A tyrosine on a helix of the target, a FaeA-like family protein from Enterobacterales, lies at the center of the site addressed by this nanobody (VHH). The structures and outcomes given here come from a computational model and, though plausible, have not been tested by experiment.

Target sequence: MDKLTKKERIYMNLGKICSTRMGETRSTDPYLPESCWPKTREVAEECGESIYVTRHWLLQLVGEGKVNCYQGGAGRSNSLRWCIPNR

Starting nanobody: EVQLVESGGGLVQPGGSLRLSCAASGFTYGIIGTGWFRQAPGQEREFVAAIEESDGSTDYSDSAEGRFTISRDNAKNTVYLQMNSLKPEDTGVYFCAREQATPSNGAETVWGQGTQVTVSS

Modelled complex:
């Protein structure tokens, strides 16, 4: 059985969080509203990775066109939020 | 635009120490964090250490923990990596990377050109 890389696990867990949240909205909009996009800490906790490692790979995925990011609001930790486009 | 310049690399014997600097110049919309990565010939670039801008919290790879210390001097817009107890396995090109906001409410990573660290007897 092939092990997933950290990048692959982070992408899969982001997708899982986004799908769960899409199911919780009452909209038929094909996109999750930016206010509902998971924060870096939420993805990191799901993956068992540090915030920096998670953000590093998420930014690489953004550069590859597989993830979008949004910087919403100021916080004590990380204000970046992430989604998988075109769902 | 931001430019990152690494310095402080060199040749040291095993057990030696080096202090790397990552100086930033130019305009930025906001700093999120800064990290150090390294790459040996024929290897993928790997994470070494990082520091969060908002609260100064740090993160280290398993190989760096206990030997390397990341810090920052906000007055000089510079992030440092103190490397102690260096091993031949630490040889490689060390890159700093800054994660920063973009004008479009996104974020990006800016990379320096790297500084060579060689640990050899």
């Amino acid at each position: 059985m092939d092990k997933l890389t950290k990048k692959e696990r982070i992408y899969m867990n982001l997708g899982k969080i986004c799908s769960t949240r899409m199911g919780e909205t009452r909209s038929t909009d094909p996109y999750l509203p930016e206010s509902c996009w998971p924060k870096t800490r939420e993805v990191a906790e799901e993956c068992g990775e540090s915030i920096y490692v998670t953000r590093h790979w998420l930014l690489q995925l953004v550069g590859e066109g597989k993830v979008n990011c949004y910087q919403g609001g100021a916080g004590r930790s990380n204000s970046l939020r992430w989604c998988i486009p075109n769902r | 635009e931001v430019q990152l310049v690494e310095s402080g690399g060199g040749l040291v014997q095993p057990g030696g120490s080096l202090r790397l600097s990552c100086a930033a110049s130019g305009f930025t919309y906001g700093i999120i964090g800064t990290g150090w990565f390294r790459q040996a010939p024929g290897q993928e670039r790997e994470f070494v250490a990082a520091i969060e801008e908002s609260d100064g919290s740090t993160d280290y790879s398993d190989s760096a923990e206990g030997r390397f210390t990341i810090s920052r001097d906000n007055a000089k817009n510079t992030v440092y990596l103190q490397m102690n107890s260096l091993k031949p396995e630490d040889t490689g090109v060390y890159f700093c990377a800054r994660e920063q906001a973009t004008p479009s409410n996104g974020a990006e990573t800016v990379w320096g050109q790297g500084t060579q660290v060689t640990v050899s007897s």

Numbering runs sequentially along each chain, not by an antibody scheme. At the start, that tyrosine, Y52, lies against binder F37, F47, A50 and E99 and hydrogen-bonds to the backbone of binder G35. Nearby, target R55 forms salt bridges with binder E52 and E99, while CDR3 reaches a target strand at Y70 and Q71.

## Design 1: I32L

With I32L in CDR1, predicted binding is improved. The isoleucine rests on target R55 and L80. Leucine, which branches farther from the backbone, keeps R55, exchanges L80 for R76 and S77, and adds a backbone hydrogen bond to R55. Binder E52, D59 and A97 also gain contacts, suggesting a better seating overall. This becomes the running best.

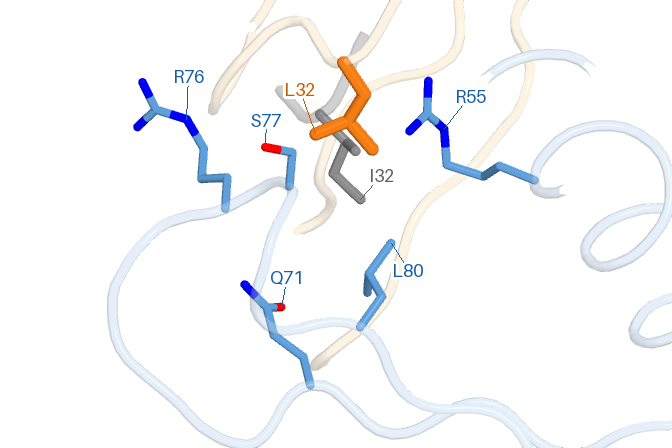
I32L beside target R55, R76, S77 and L80, with the old side chain gray, the new one orange and target residues blue. Only one of the repeated predictions is pictured each time, with dashes for its possible hydrogen bonds; only those that persist from model to model count as bonds in the text.

## Design 2: G106H

The CDR3 mutation G106H leaves predicted binding essentially unchanged. Glycine only grazes target Q71 and L80, whereas histidine lies against C69. There seems to be room for a ring here but little reward for it, and G106 stays.

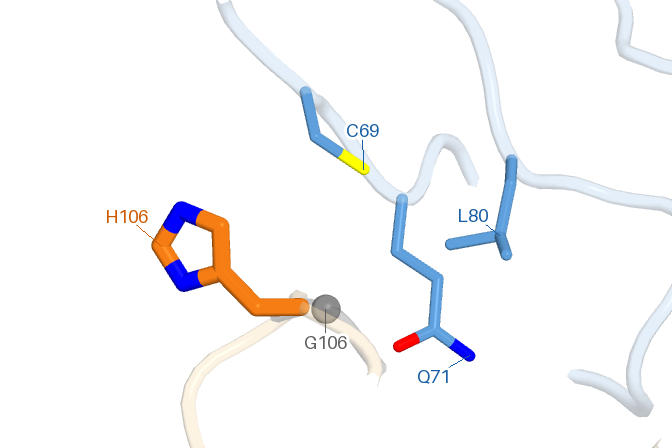
G106H with target C69, Q71 and L80.

## Design 3: L32E, G33W and E99I

Combining L32E and G33W in CDR1 with E99I in CDR3 makes the nanobody far less likely to bind, by the model. All of the original residues adjoin target R55, and the variant has no reliable placement. Losing the E99 salt bridge, charging a nonpolar contact or crowding a glycine site could each contribute. None of the mutations is kept.

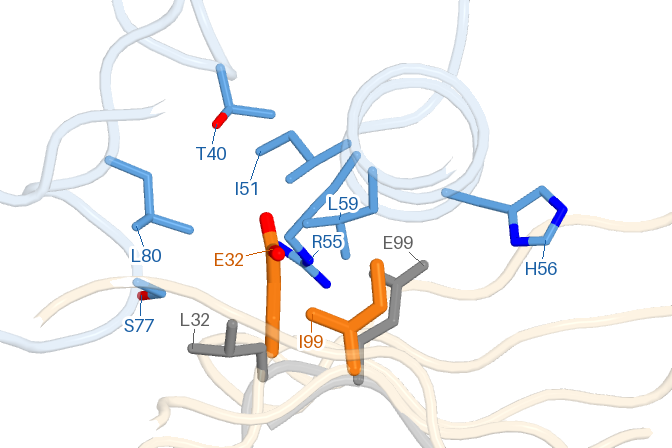
L32E and E99I laid onto the earlier design's pose, near target R55, H56, L59 and L80.

## Design 4: G35V, I51V and E99S

A binder carrying G35V, I51V and E99S, one in each CDR, comes out far behind in the prediction. Beforehand, binder G35 bonds through its backbone to target Y52, binder I51 only brushes that tyrosine, and E99 spans the target helix from Y52 to L59. The model cannot place the variant with confidence. Valine at 35 may crowd the tyrosine and serine may be too short, but these effects cannot be separated. The running best stands.

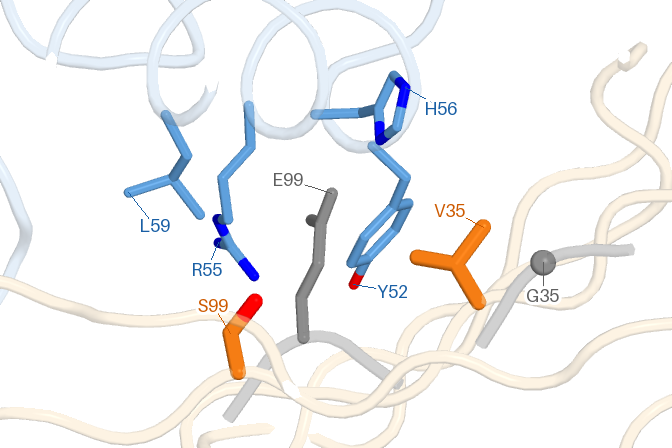
E99S and G35V with target Y52, R55, H56 and L59.

## Design 5: Y29F, A97V and A101L

Together, Y29F in CDR1 and A97V and A101L in CDR3 are predicted to be helpful. Positions 29 and 101 both let go of target R76, and the longer L101 meets Q71 instead. V97 retains the alanine's backbone hydrogen bond to target Y52. Binder F47 replaces F37 against that tyrosine, and binder T109 reaches target L59. Better nonpolar packing may explain the gain, although no single mutation can be credited. All are carried forward.

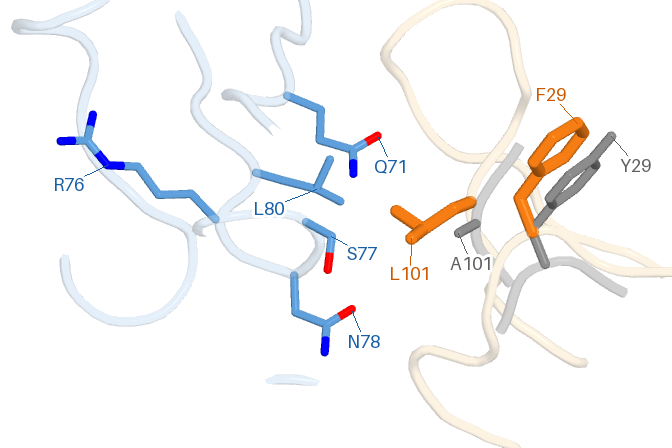
A101L and Y29F near target Q71, R76, S77 and N78.

## Design 6: L101R

L101R in CDR3 is predicted to be harmless but no help. Leucine's packing against target Q71 gives way to hydrogen bonds with Q71 and the backbone of N78, which the arginine also lies against. These may only repay the cost of ordering a flexible, charged side chain. Leucine is retained.

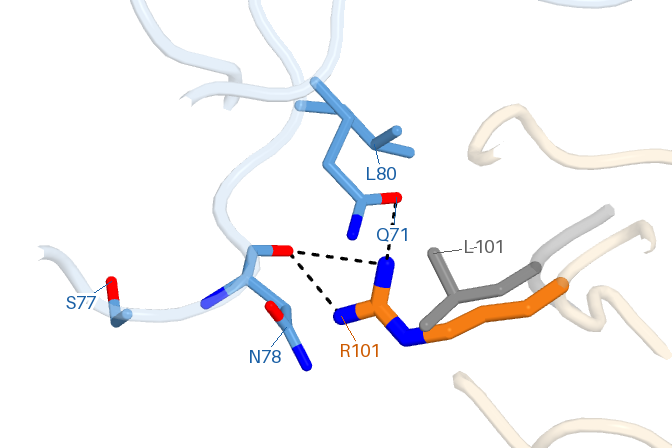
L101R with target Q71, S77, N78 and L80.

## Design 7: E52I

Predicted binding is greatly reduced by E52I in CDR2. The binder glutamate leans on target I51 and forms a salt bridge with target R55; with isoleucine, no dependable complex emerges. A branched hydrocarbon cannot pair with arginine, which suggests that the charge matters here. The mutation is dropped.

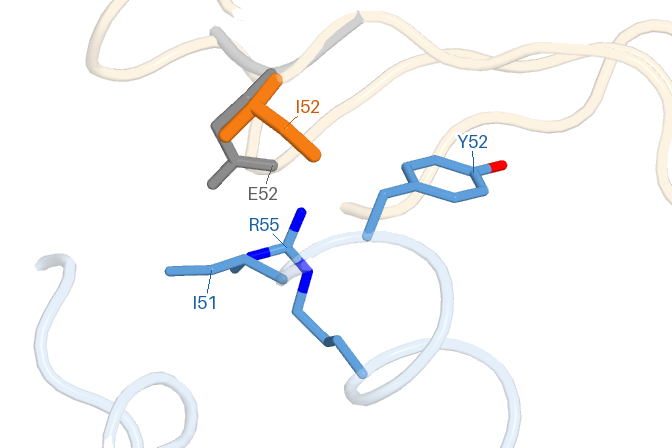
E52I superimposed on the earlier design's pose, with target I51, Y52 and R55.

## Design 8: E99H

The CDR3 mutation E99H comes out ahead in the prediction. Like glutamate, histidine touches target Y52, R55, H56 and L59, but a hydrogen bond to R55 replaces the salt bridge. The bond to the H56 backbone disappears, as do binder L32's backbone bond to R55 and binder T109's contact with L59. The contacts alone do not explain the gain; perhaps a polar ring fits this stretch of helix more snugly. H99 joins the running best.

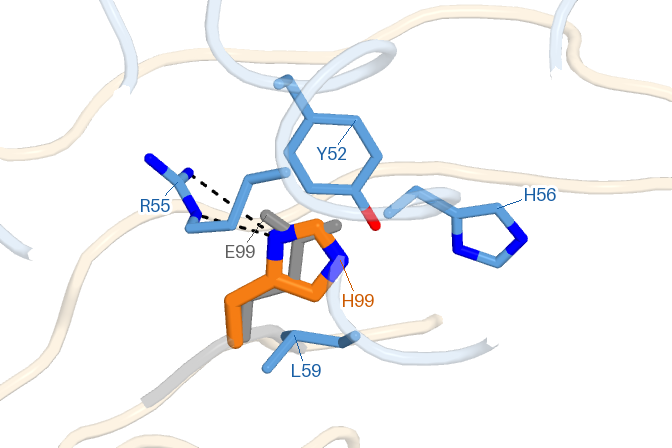
E99H against target Y52, R55, H56 and L59.

## Design 9: N105Y

With N105Y in CDR3, the nanobody is about as likely to bind as before, by the model. Both residues hydrogen-bond to target Q71 backbone to backbone, an interaction that does not use the side chain. N105 stays.

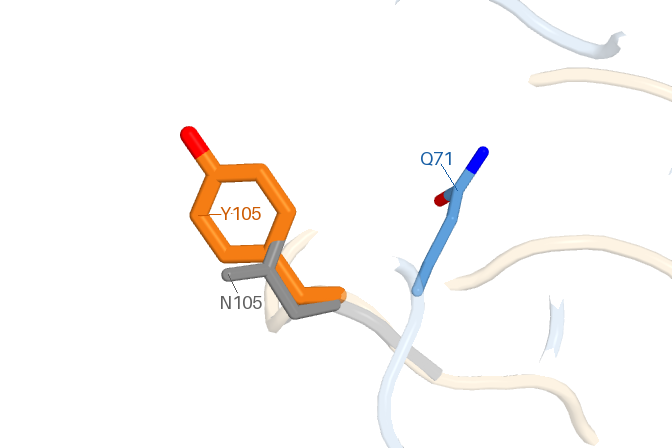
N105Y beside target Q71.

## Design 10: G35K, L101E and G106S

G35K in CDR1, with L101E and G106S in CDR3, is predicted to be very harmful. In the running best, G35 bonds to target Y52, L101 rests on Q71, and G106 skims C69 and L80. The variant yields no trustworthy arrangement and is discarded. A long lysine could obstruct the tyrosine, though the other mutations may share the blame.

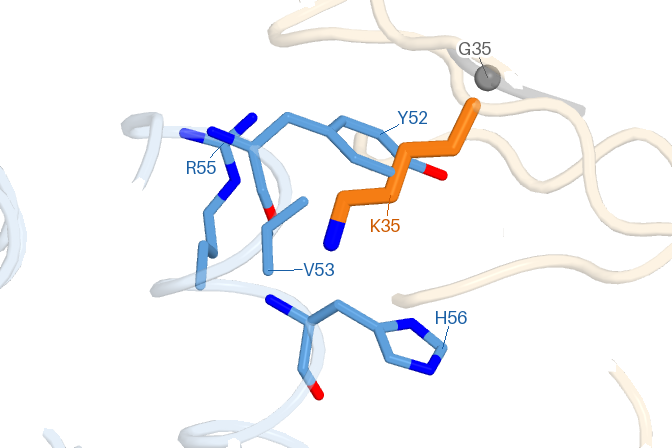
G35K laid onto the earlier design's pose, near target Y52, V53, R55 and H56.

## Design 11: L32V

Predicted binding is about the same after L32V in CDR1. Valine keeps leucine's contact with target R55 and adds L80, while binder A107 loses target L59. The gain and loss may cancel, and the running best keeps leucine.

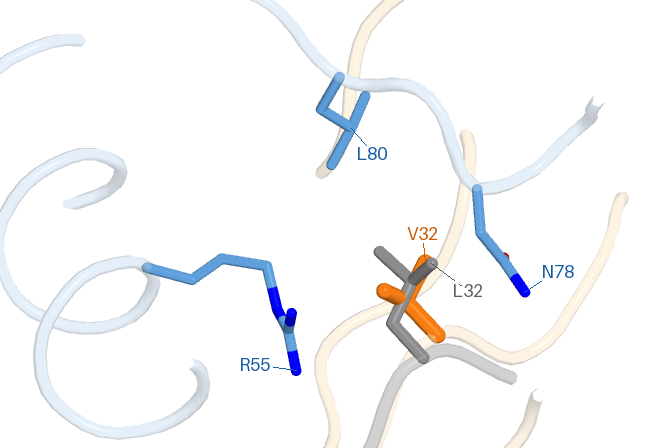
L32V with target R55, N78 and L80.

## Design 12: H99L

H99L in CDR3 sharply reduces predicted binding. Leucine still touches target R55 and L59, but lacks histidine's contacts with Y52 and H56 and its hydrogen bond to R55. Binder E52 also slips off target I51. Nonpolar bulk alone appears insufficient at this central position, so H99 remains.

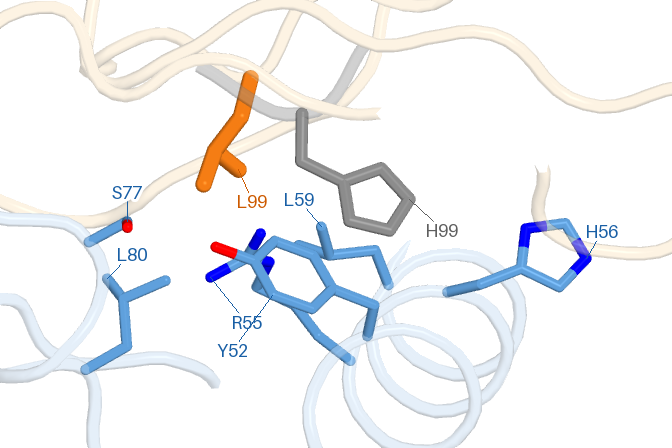
H99L near target Y52, R55, H56 and L59.

## Design 13: E52R

The CDR2 charge reversal E52R is less likely to bind, by the model. The salt bridge to target R55 and the packing against target I51 are gone, and the new arginine sits near the similarly positive target R41. Lost attraction and added repulsion probably outweigh a new contact between binder L32 and target L80. Glutamate is kept.

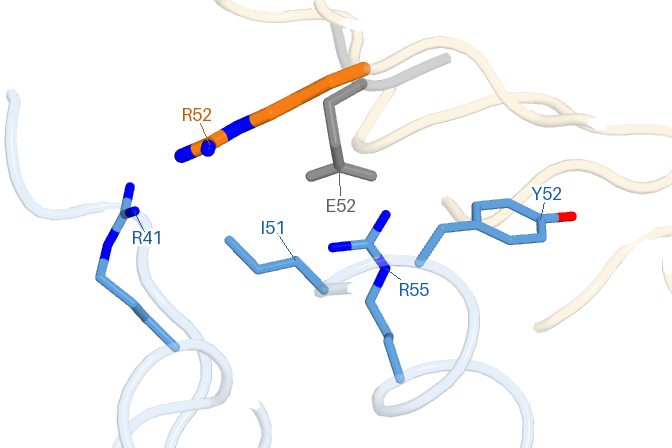
E52R with target R41, I51, Y52 and R55.

## Design 14: N105G

N105G in CDR3 draws level with the running best in the prediction. The main-chain hydrogen bond to target Q71 survives removal of the side chain, consistent with the tolerance of tyrosine here. The mutation is not adopted.

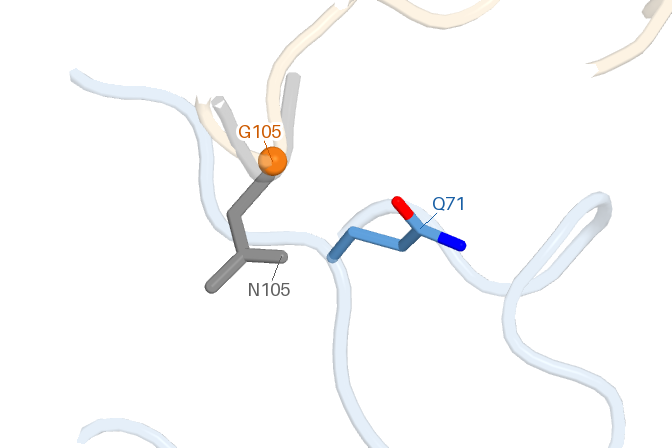
N105G beside target Q71.

## Design 15: L32Y, H99E and N105G

The combination of L32Y, H99E and N105G falls far behind in the prediction. In CDR1, Y32 adds target S77 and L80 to the R55 contact. In CDR3, E99 regains its salt bridge to R55 and hydrogen-bonds to target H56, while G105 loses the backbone bond to Q71. Reversing a helpful mutation probably costs something, and glycine, harmless alone, may loosen the loop in this setting. The running best is unaltered.

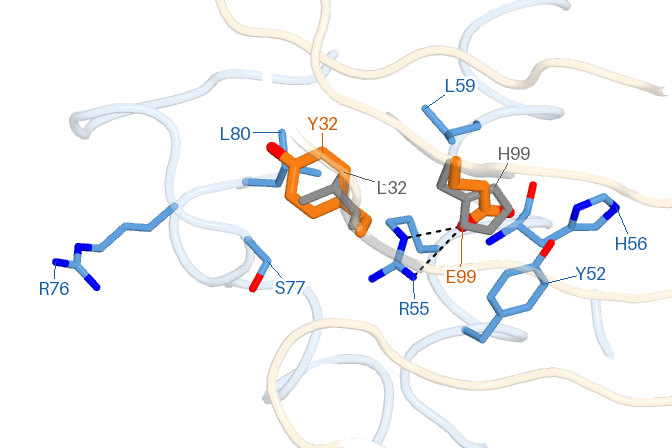
H99E and L32Y among target Y52, R55, H56, S77 and L80.

## Design 16: L32Y, G33A and L101A

Predicted binding is much reduced when L32Y and G33A in CDR1 accompany L101A in CDR3. Y32 leaves target R55 for S77 and L80 and hydrogen-bonds to Q71. A33 meets target Y52 more fully than glycine does, but A101 hardly reaches Q71. Binder E52 and A107 lose their packing against target I51 and L59, respectively. A bulkier CDR1 may shift the binder, though no mutation is isolated, and none is kept.

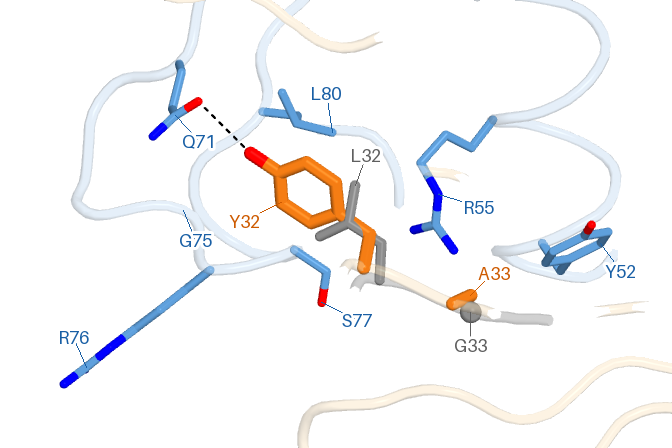
L32Y and G33A near target Y52, R55, Q71, S77 and L80.

## Design 17: H99E, L101A and N105G

Jointly, the CDR3 mutations H99E, L101A and N105G are predicted to be strongly harmful. E99 recovers the salt bridge to target R55, and binder L32 its backbone bond to the same residue. However, A101 makes no lasting contact and G105 loses its main-chain bond, so the hold on target Q71 is largely gone. That release, with the loss of histidine, plausibly explains the result. The set is rejected.

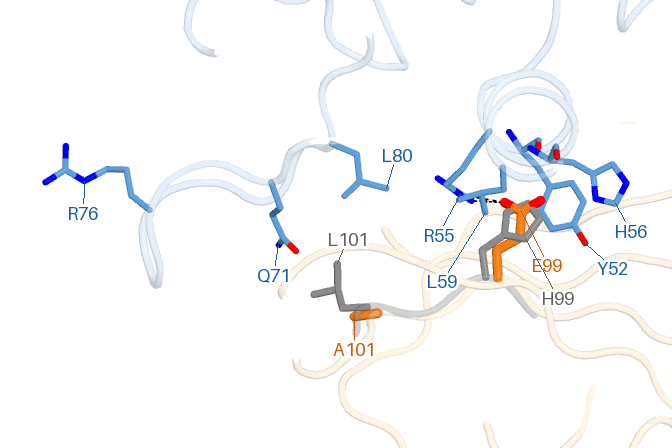
H99E and L101A with target Y52, R55, H56, L59 and Q71.

## Design 18: T102K

T102K in CDR3 makes no appreciable difference to predicted binding. Neither side chain engages the target consistently. Binder N105 trades its backbone-to-backbone bond for another hydrogen bond to the target Q71 backbone and picks up Y70. Threonine stays.

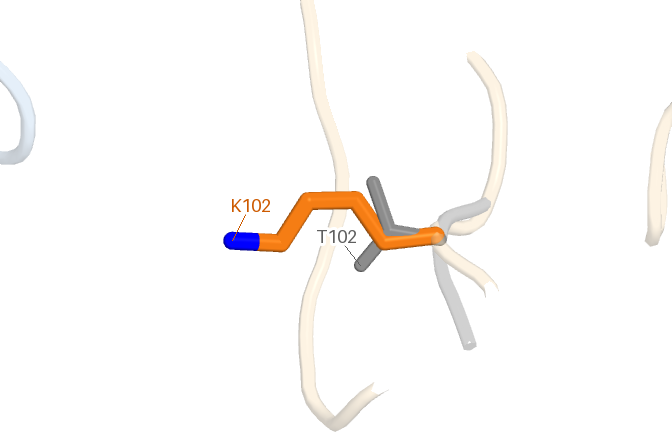
T102K, with no target residue close enough to be drawn.

## The overall best design and what the target favors

Design 8 is the best overall, carrying Y29F, I32L, A97V, E99H and A101L. Its interface is modelled with confidence, and its predicted binding is greatly improved over the start.

Final nanobody: EVQLVESGGGLVQPGGSLRLSCAASGFTFGILGTGWFRQAPGQEREFVAAIEESDGSTDYSDSAEGRFTISRDNAKNTVYLQMNSLKPEDTGVYFCVRHQLTPSNGAETVWGQGTQVTVSS

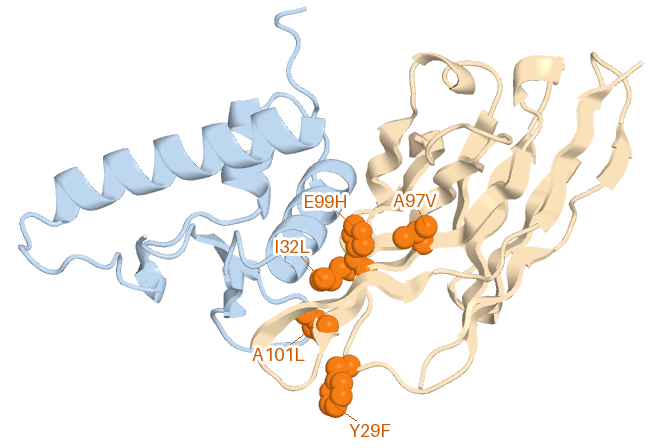
The whole final complex, with the target pale blue, the binder pale orange and side chains that differ from the start as orange spheres.

The predictions favor a binder that surrounds target Y52 and gives target R55 polar partners. Binder F47 and A50 and the backbones of G35 and V97 meet the tyrosine, while F37 covers target H56 and D59 hydrogen-bonds to target S50. Binder position 52 does best with glutamate, which pairs with R55. Position 99 does best with histidine, which both spans the helix and hydrogen-bonds to R55. At position 32, leucine or valine suits the contact with that arginine.

Toward the target strands, the model favors keeping CDR3 on Q71, through a long side chain at 101, leucine or arginine, and the backbone of 105. The single substitutions tried at 102, 105 and 106 are tolerated without benefit.

The predictions argue against a nonpolar or positive residue at binder position 52 and a purely aliphatic one at 99. More tentatively, since the evidence comes only from combinations, they discourage enlarging G33 or G35, placing tyrosine at 32 and shortening L101. Added contacts, even a salt bridge, do not by themselves mean better predicted binding.